Mutating a nanobody against a response regulator receiver protein

Target, a response regulator receiver protein from Desulfovibrionaceae: MSIVLATARPEALAGFTKALADATGQDVAVAPSGAVTLEWVAAKAPALVVVDEGLPDHKPLDLVREIMMVSAMTLTAVITAMAEEEFHEEAEGYGVLMPLPPDPTPADGVELARRMSGI

Starting nanobody (VHH): QWQLVESGGGLVQAGGSLRLSCTASGFTVSDNVMGWYRQTAGNEREWVAFIIIGGTAYYADSVEGRFTISRDNAKNTVYLQMNSLKPEDTAVYYCAAKVRNYVTGSMHVYWGQGTPVTVSS

Computed backbone of the complex, before any changes:
């Protein structure tokens, strides 16, 4: 099982990323763009992709749709500044596991790990 | 127990039609993303179609215009209507679901057993 973090700001997410890696026992690989993310999903079928805002080549929900087209087994979570109700309306249909705030914390990483494990 | 069961596969002549069915147990198809994938010998499973919770359908370029995904909520079933079949459509077809546990918030992917489709020339 492996995790991909699609982000252009990996240093800003370091605390969250470490907590997620620790809680899942999985390495988290950083993809700097949607295109690299899709290449890695096609090659490795990761268990989870965390999609950040600010990617140079994809809006977050567009990338989620393309991930679904490449790998049925891959779950997604989205880092977003959208209000919870707006996110629900935009993202619920794509089966996104959960939204994350723009500055996700170590606690968010632990909660994400819990949701992907089915506990 | 949560499961998916496919049916409707078989042998068909090129240009013909088949309808595949996928019936879910333990969860509601309209509350979850449902999809169809297919696998030929020696290859990875490839995406064919999916239907999102709101009902919008998406198709692989190779089947768009020929295949239609739909759901019947009363029967808790997803269909794949396959028209204008080609020998290249020969594969084992799998139903898949990304199923949310609305009590815990967790999500898991379920697969059916697969239903073989053979399209003869």
């Amino acid at each position: 099982m492996s995790i991909v973090l699609a982000t252009a700001r990996p240093e800003a997410l370091a605390g969250f990323t470490k907590a997620l890696a620790d809680a899942t026992g999985q390495d988290v690989a950083v993809a700097p763009s949607g295109a690299v993310t899709l290449e890695w999903v096609a090659a490795k079928a990761p268990a989870l992709v965390v999609v950040d805002e600010g990617l140079p080549d994809h809006k977050p929900l567009d990338l989620v749709r393309e991930i679904m087209m490449v790998s049925a087994m891959t779950l997604t979570a989205v880092i977003t500044a959208m209000a919870e109700e707006e996110f629900h309306e935009e993202a619920e249909g794509y089966g996104v596991l959960m939204p994350l705030p723009p500055d996700p914390t170590p606690a968010d990483g632990v909660e994400l790990a819990r949701r992907m494990s089915g506990i | 127990q949560w499961q998916l069961v496919e049916s409707g596969g078989g042998l068909v002549q090129a240009g013909g039609s088949l309808r595949l069915s996928c019936t879910a147990s333990g969860f509601t198809v309209s509350d979850n993303v449902m999809g169809w994938y297919r696998q030929t010998a020696g290859n990875e499973r490839e995406w064919v179609a999916f239907i999102i919770i709101g009902g919008t359908a998406y198709y692989a370029d190779s089947v768009e215009g020929r295949f239609t995904i739909s759901r019947d909520n009363a029967k808790n079933t997803v269909y794949l209507q396959m028209n204008s079949l080609k020998p290249e459509d020969t594969a084992v077809y799998y139903c898949a679901a990304k199923v949310r546990n609305y009590v815990t918030g967790s999500m898991h992917v379920y697969w059916g057993q697969g239903t073989p489709v053979t399209v003869s020339s």

The target site comprises helical M68 and M69, the stretch from A72 to L75, a loop around G93 to L97, and the chain's end from R114 onward. It offers hydrophobic side chains alongside exposed backbone. Numbering runs sequentially along each chain, without an antibody scheme, and residues belong to the nanobody unless marked as the target's.

All structures and effects here come from computation, not experiment. Each mutant is compared with the template, the best design up to that point.

1. Problem: Is the F50→M mutant a stronger or a weaker binder than the starting template? Solution: A stronger one, by prediction. In CDR2, F50 rests against target M68 and M69. Methionine keeps both and also reaches target A72, perhaps because a flexible chain fits this hydrophobic patch better than a rigid ring. F50→M joins the template.

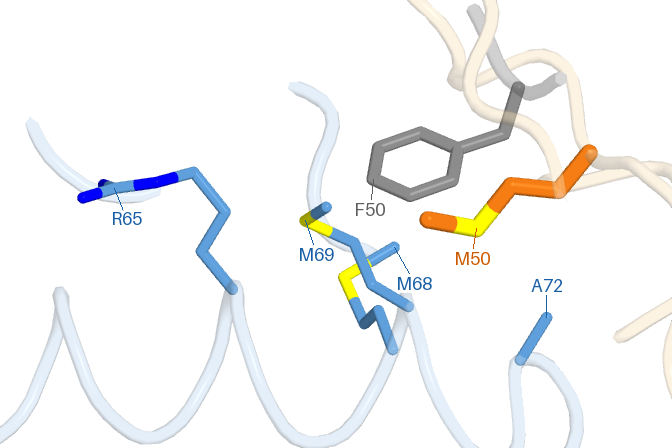
F50→M beside target R65, M68, M69 and A72, with the old side chain gray, the new one orange and target residues blue. Each close-up shows one of several predicted models, with close polar atoms joined by dashes; a bond that most other predictions lack is treated as absent in the text.

2. Problem: What is the verdict on R100→T? Solution: Unfavourable, with much weaker predicted binding. R100 in CDR3 hydrogen-bonds to the backbone of target V96 and L97, despite the nearby positive charge of target R115. The mutant cannot be placed reliably on the target, plausibly because threonine is too short to make those bonds. R100 stays.

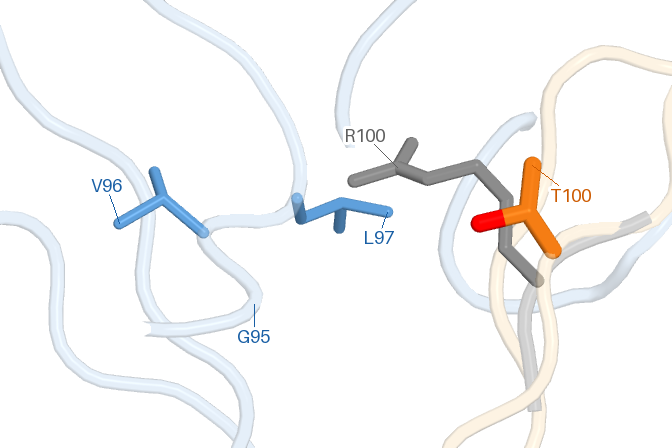
R100→T with target G95, V96 and L97.

3. Problem: Were the nanobody to carry R100→A, how would it fare? Solution: Likely far worse than the template. Alanine loses the bonds to target V96 and L97 and finds no lasting contact of its own. Relief from charge repulsion seems to count for less than arginine's hold on the backbone. The template stands.

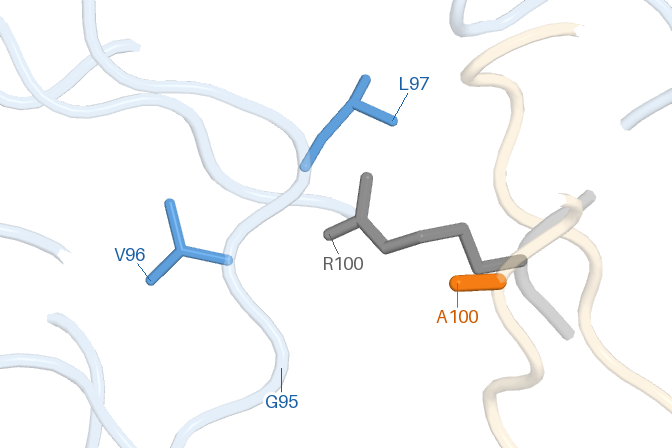
R100→A with target G95, V96 and L97.

4. Problem: Does the T104→M mutant gain or lose affinity? Solution: It loses predicted affinity. Either residue at this CDR3 position makes a backbone hydrogen bond to target R114, but only threonine also nestles against target I119. Its compact, branched shape may suit the spot better, and T104 is retained.

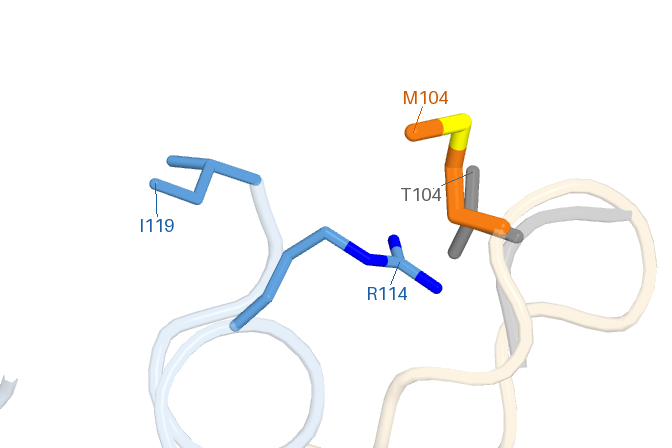
T104→M near target R114 and I119.

5. Problem: If we introduce G35→V, does binding go down? Solution: No, it is predicted to go up. G35 in CDR1 only grazes target M73, whereas valine presses against target A72 and M73, probably filling space that glycine leaves empty. Its neighbours adjust. Framework Y37 trades a hydrogen bond to target A72 for packing against it, and W47 gains a bond to the backbone of target M69. V33 loses its packing with target M68, as does M50 with target M69. G35→V is carried forward.

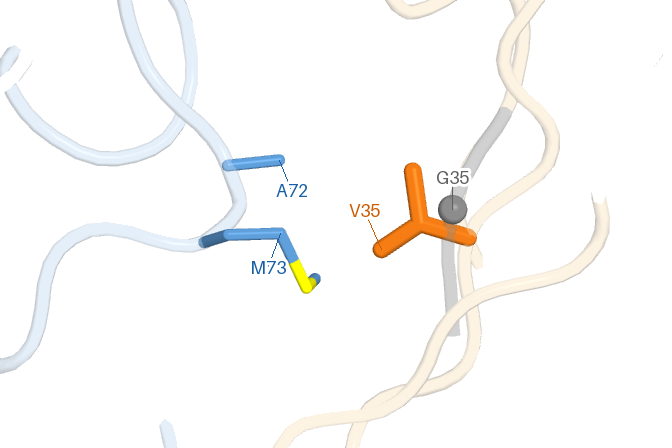
G35→V beside target A72 and M73.

6. Problem: Which better describes the K98→V mutant, stronger than the template or weaker? Solution: Much weaker, as modelled. K98 in CDR3 hydrogen-bonds to the backbone of target A72 and T74 while lying against target M73 and L75. No dependable binding arrangement emerges with valine, presumably because it lacks both lysine's reach and its amino group. K98 remains.

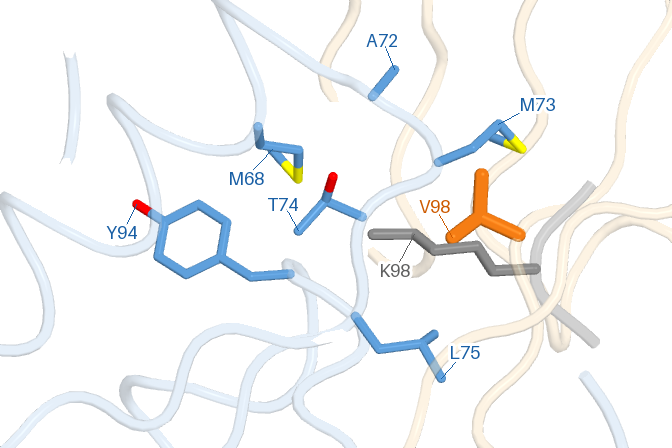
K98→V, overlaid on the template's pose, with target M68, A72, M73, T74, L75 and Y94.

7. Problem: What is the verdict on S106→T? Solution: Neutral, with predicted binding about the same. Serine and threonine both lean on target R115 from CDR3, and M50 picks up contact with target A72 in the mutant. The extra methyl group appears tolerated without clear benefit, so the template keeps S106.

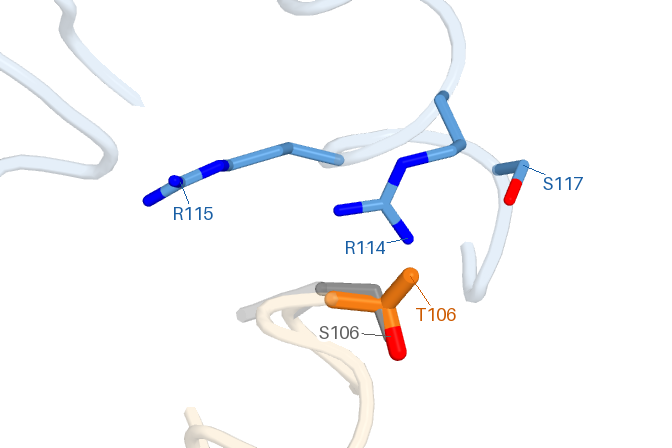
S106→T near target R114, R115 and S117.

8. Problem: How would a nanobody carrying V33→N fare against the target? Solution: Likely far worse than the template. V33 in CDR1 just brushes target G93, Y94 and G95. Asparagine adds a hydrogen bond to the backbone of target G93, but Y37 and W47 lose their packing with target A72, and I52 with target Y94. The polar side chain may unsettle the surrounding hydrophobic fit by more than its bond repays. V33 stays.

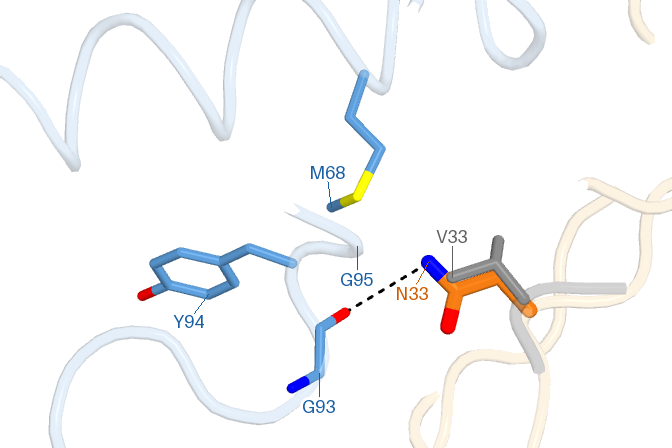
V33→N with target M68, G93, Y94 and G95.

9. Problem: Is affinity gained or lost with A97→F? Solution: A great deal of predicted affinity is lost. A97, at the base of CDR3, has only glancing contact with target M73. The mutant yields no trustworthy complex, so its contacts cannot supply a reason, though the bulky ring may crowd the loop's base. The mutation is dropped.

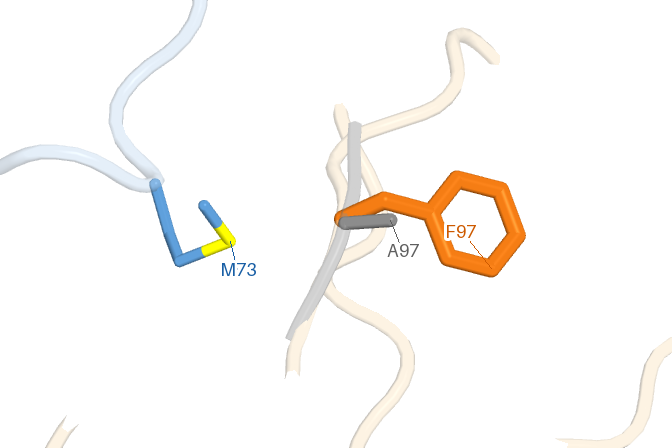
A97→F, overlaid on the template's pose, with target M73.

10. Problem: If we introduce G105→S/H108→A, does binding go down? Solution: No, computed binding improves. Both positions lie in CDR3. G105 skims target L97 and R115, while serine settles against that arginine. H108 packs against target G118 and hydrogen-bonds to its backbone, while alanine hardly reaches it. The new packing may outweigh this loss, or the loop may sit more comfortably without histidine, but neither mutation can be credited alone. Both enter the template.

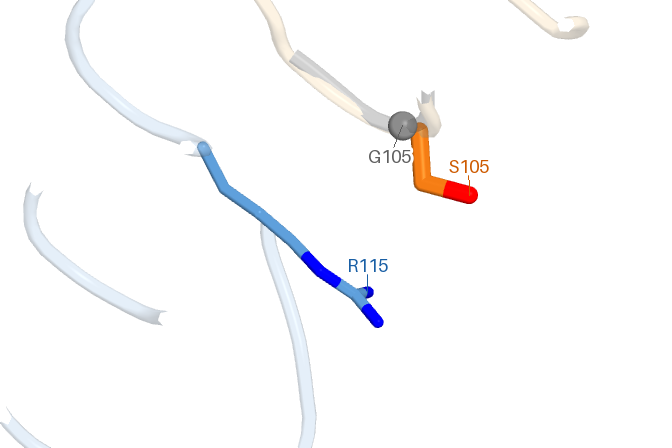
G105→S beside target R115.

11. Problem: Is A96→L/R100→Y a stronger or a weaker binder than the template? Solution: A far weaker one, by prediction. A96 in CDR3 sits against target M73, but the larger leucine scarcely meets it, and V35 loses its packing there too. Tyrosine replaces R100's bonds to the target backbone with faint contact at target L97 and R115. The result fits the earlier R100 mutants, although leucine may add to the harm. Neither is kept.

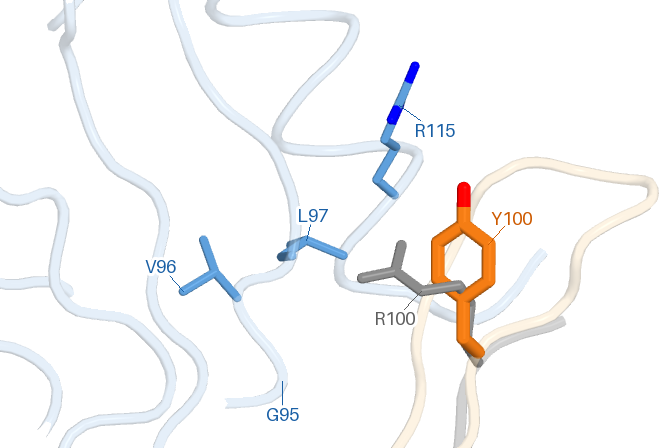
R100→Y with target G95, V96, L97 and R115.

12. Problem: What is the verdict on S105→E? Solution: Neutral, with modelled binding essentially unchanged. Glutamate keeps serine's packing against target R115 and adds a salt bridge to it. The cost of stripping water from the charges and fixing a longer side chain may cancel the attraction. S105 remains.

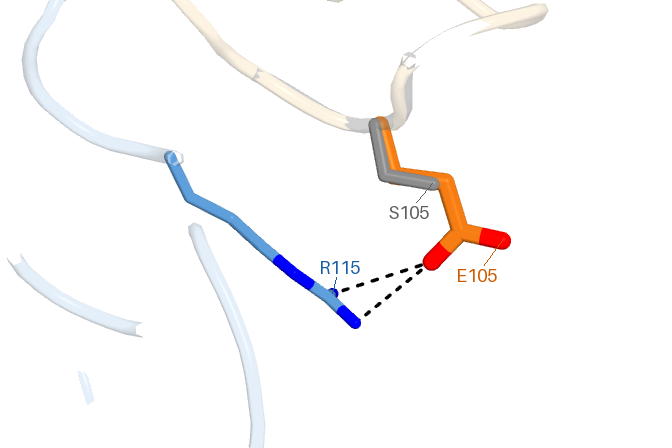
S105→E beside target R115.

13. Problem: Were the nanobody to carry I52→N/K98→F, how would it fare? Solution: Likely far worse than the template. I52 in CDR2 normally lies against target G93 and Y94, and K98 holds the target stretch from A72 to L75. The mutant is modelled in a different position, with N52 grazing target S33, A35 and V36, and F98 against target P10, V30 and P32. Losing lysine could suffice, given K98→V, but the share due to I52→N is unknown. The template stands.

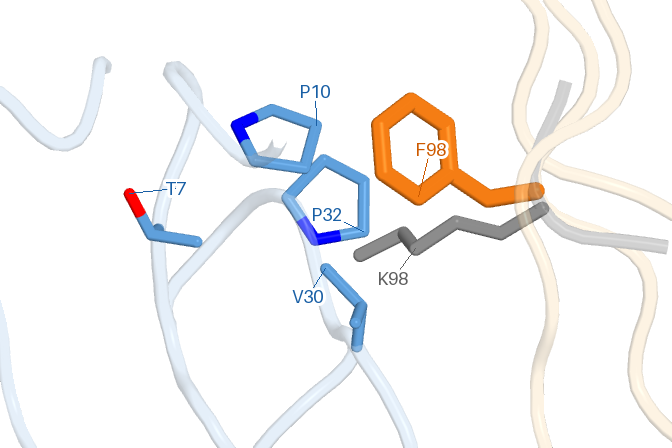
K98→F, with the template overlaid on the mutant's pose, near target T7, P10, V30 and P32.

14. Problem: Does the Y58→F mutant gain or lose affinity? Solution: Neither; predicted affinity is about the same. Both rings at this CDR2 position rest on target M69, suggesting that the hydroxyl contributes little. The template keeps Y58.

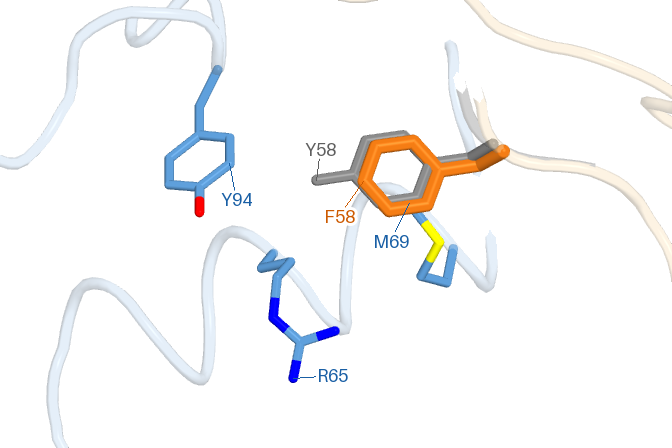
Y58→F with target R65, M69 and Y94.

15. Problem: If we introduce M107→E, does binding go down? Solution: Yes, predicted binding drops sharply. M107 in CDR3 tucks against target L75 and L97, and its backbone hydrogen-bonds to that of target R115 and G118. Glutamate still meets both leucines, but the bond to target G118 disappears, along with W47's packing against target A72. Placing a charge against hydrophobic side chains is probably costly. M107 stays.

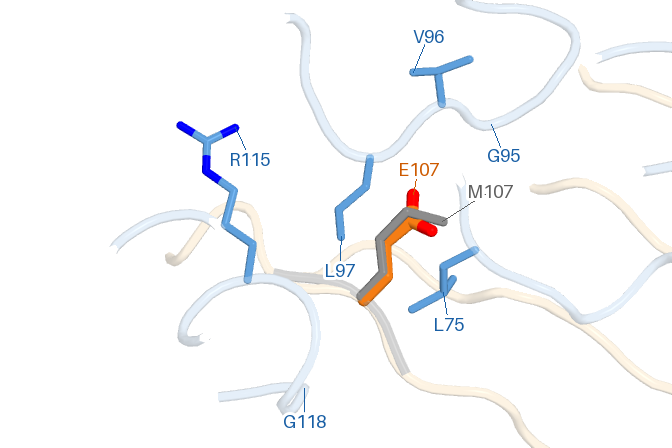
M107→E with target L75, G95, V96, L97, R115 and G118.

16. Problem: Which better describes R100→T/M107→I, a stronger binder than the template or a weaker one? Solution: A much weaker one, as computed. Threonine gives up the bonds to target V96 and L97 and holds no stable contact. Isoleucine preserves packing with target L75 and L97 but loses the backbone bonds to target R115 and G118, although A108 gains packing against the latter. Since R100→T is very damaging alone, isoleucine's own effect is uncertain. Neither is adopted.

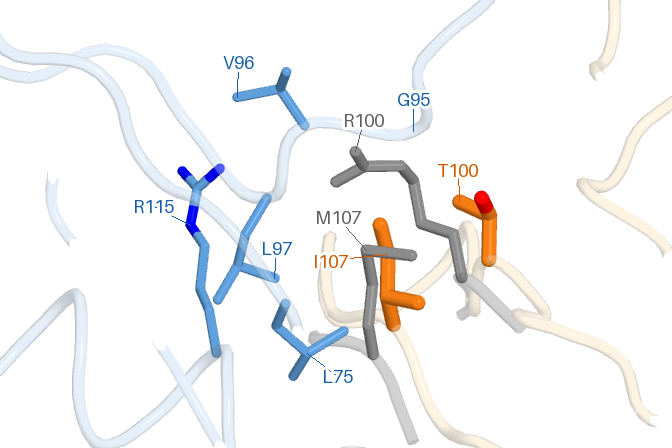
R100→T/M107→I with target L75, G95, V96, L97 and R115.

The best design overall is mutant 10, which carries G35→V/F50→M/G105→S/H108→A. It is predicted to bind far better than the starting nanobody, and its interface is modelled with confidence.

Final sequence: QWQLVESGGGLVQAGGSLRLSCTASGFTVSDNVMVWYRQTAGNEREWVAMIIIGGTAYYADSVEGRFTISRDNAKNTVYLQMNSLKPEDTAVYYCAAKVRNYVTSSMAVYWGQGTPVTVSS

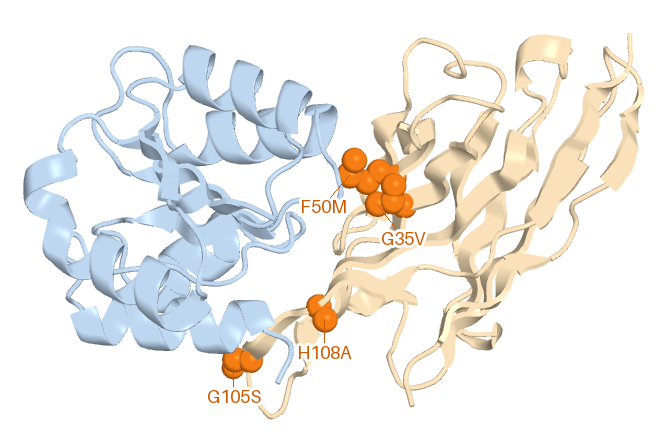
The whole final complex, with the target pale blue, the nanobody pale orange and the side chains that differ from the start as orange spheres.

Against this target, the predictions favour close hydrophobic packing around target M68, M69, A72 and M73. Valine at 35 and methionine at 50 improve on the starting residues there, in a surface shared with Y37, W47, Y58, A96, V109 and W111. Position 58 accepts either tyrosine or phenylalanine, while I52 and I53 cover the neighbouring target loop at G93.

In CDR3, the predictions favour long hydrogen-bond donors that reach the target backbone, namely lysine at 98 and arginine at 100, even with target R115 close by. They also favour methionine at 107 against target L75 and L97, threonine over methionine at 104, and serine at 105 together with alanine at 108. Glutamate at 105 and threonine at 106 are tolerated without gain.

The changes predicted to cost most are replacing K98 or R100, or putting a negative charge at 107, a bulky ring at 97 or a polar asparagine at 33. An added hydrogen bond or salt bridge does not by itself promise better predicted binding, so judge each one together with the packing around it.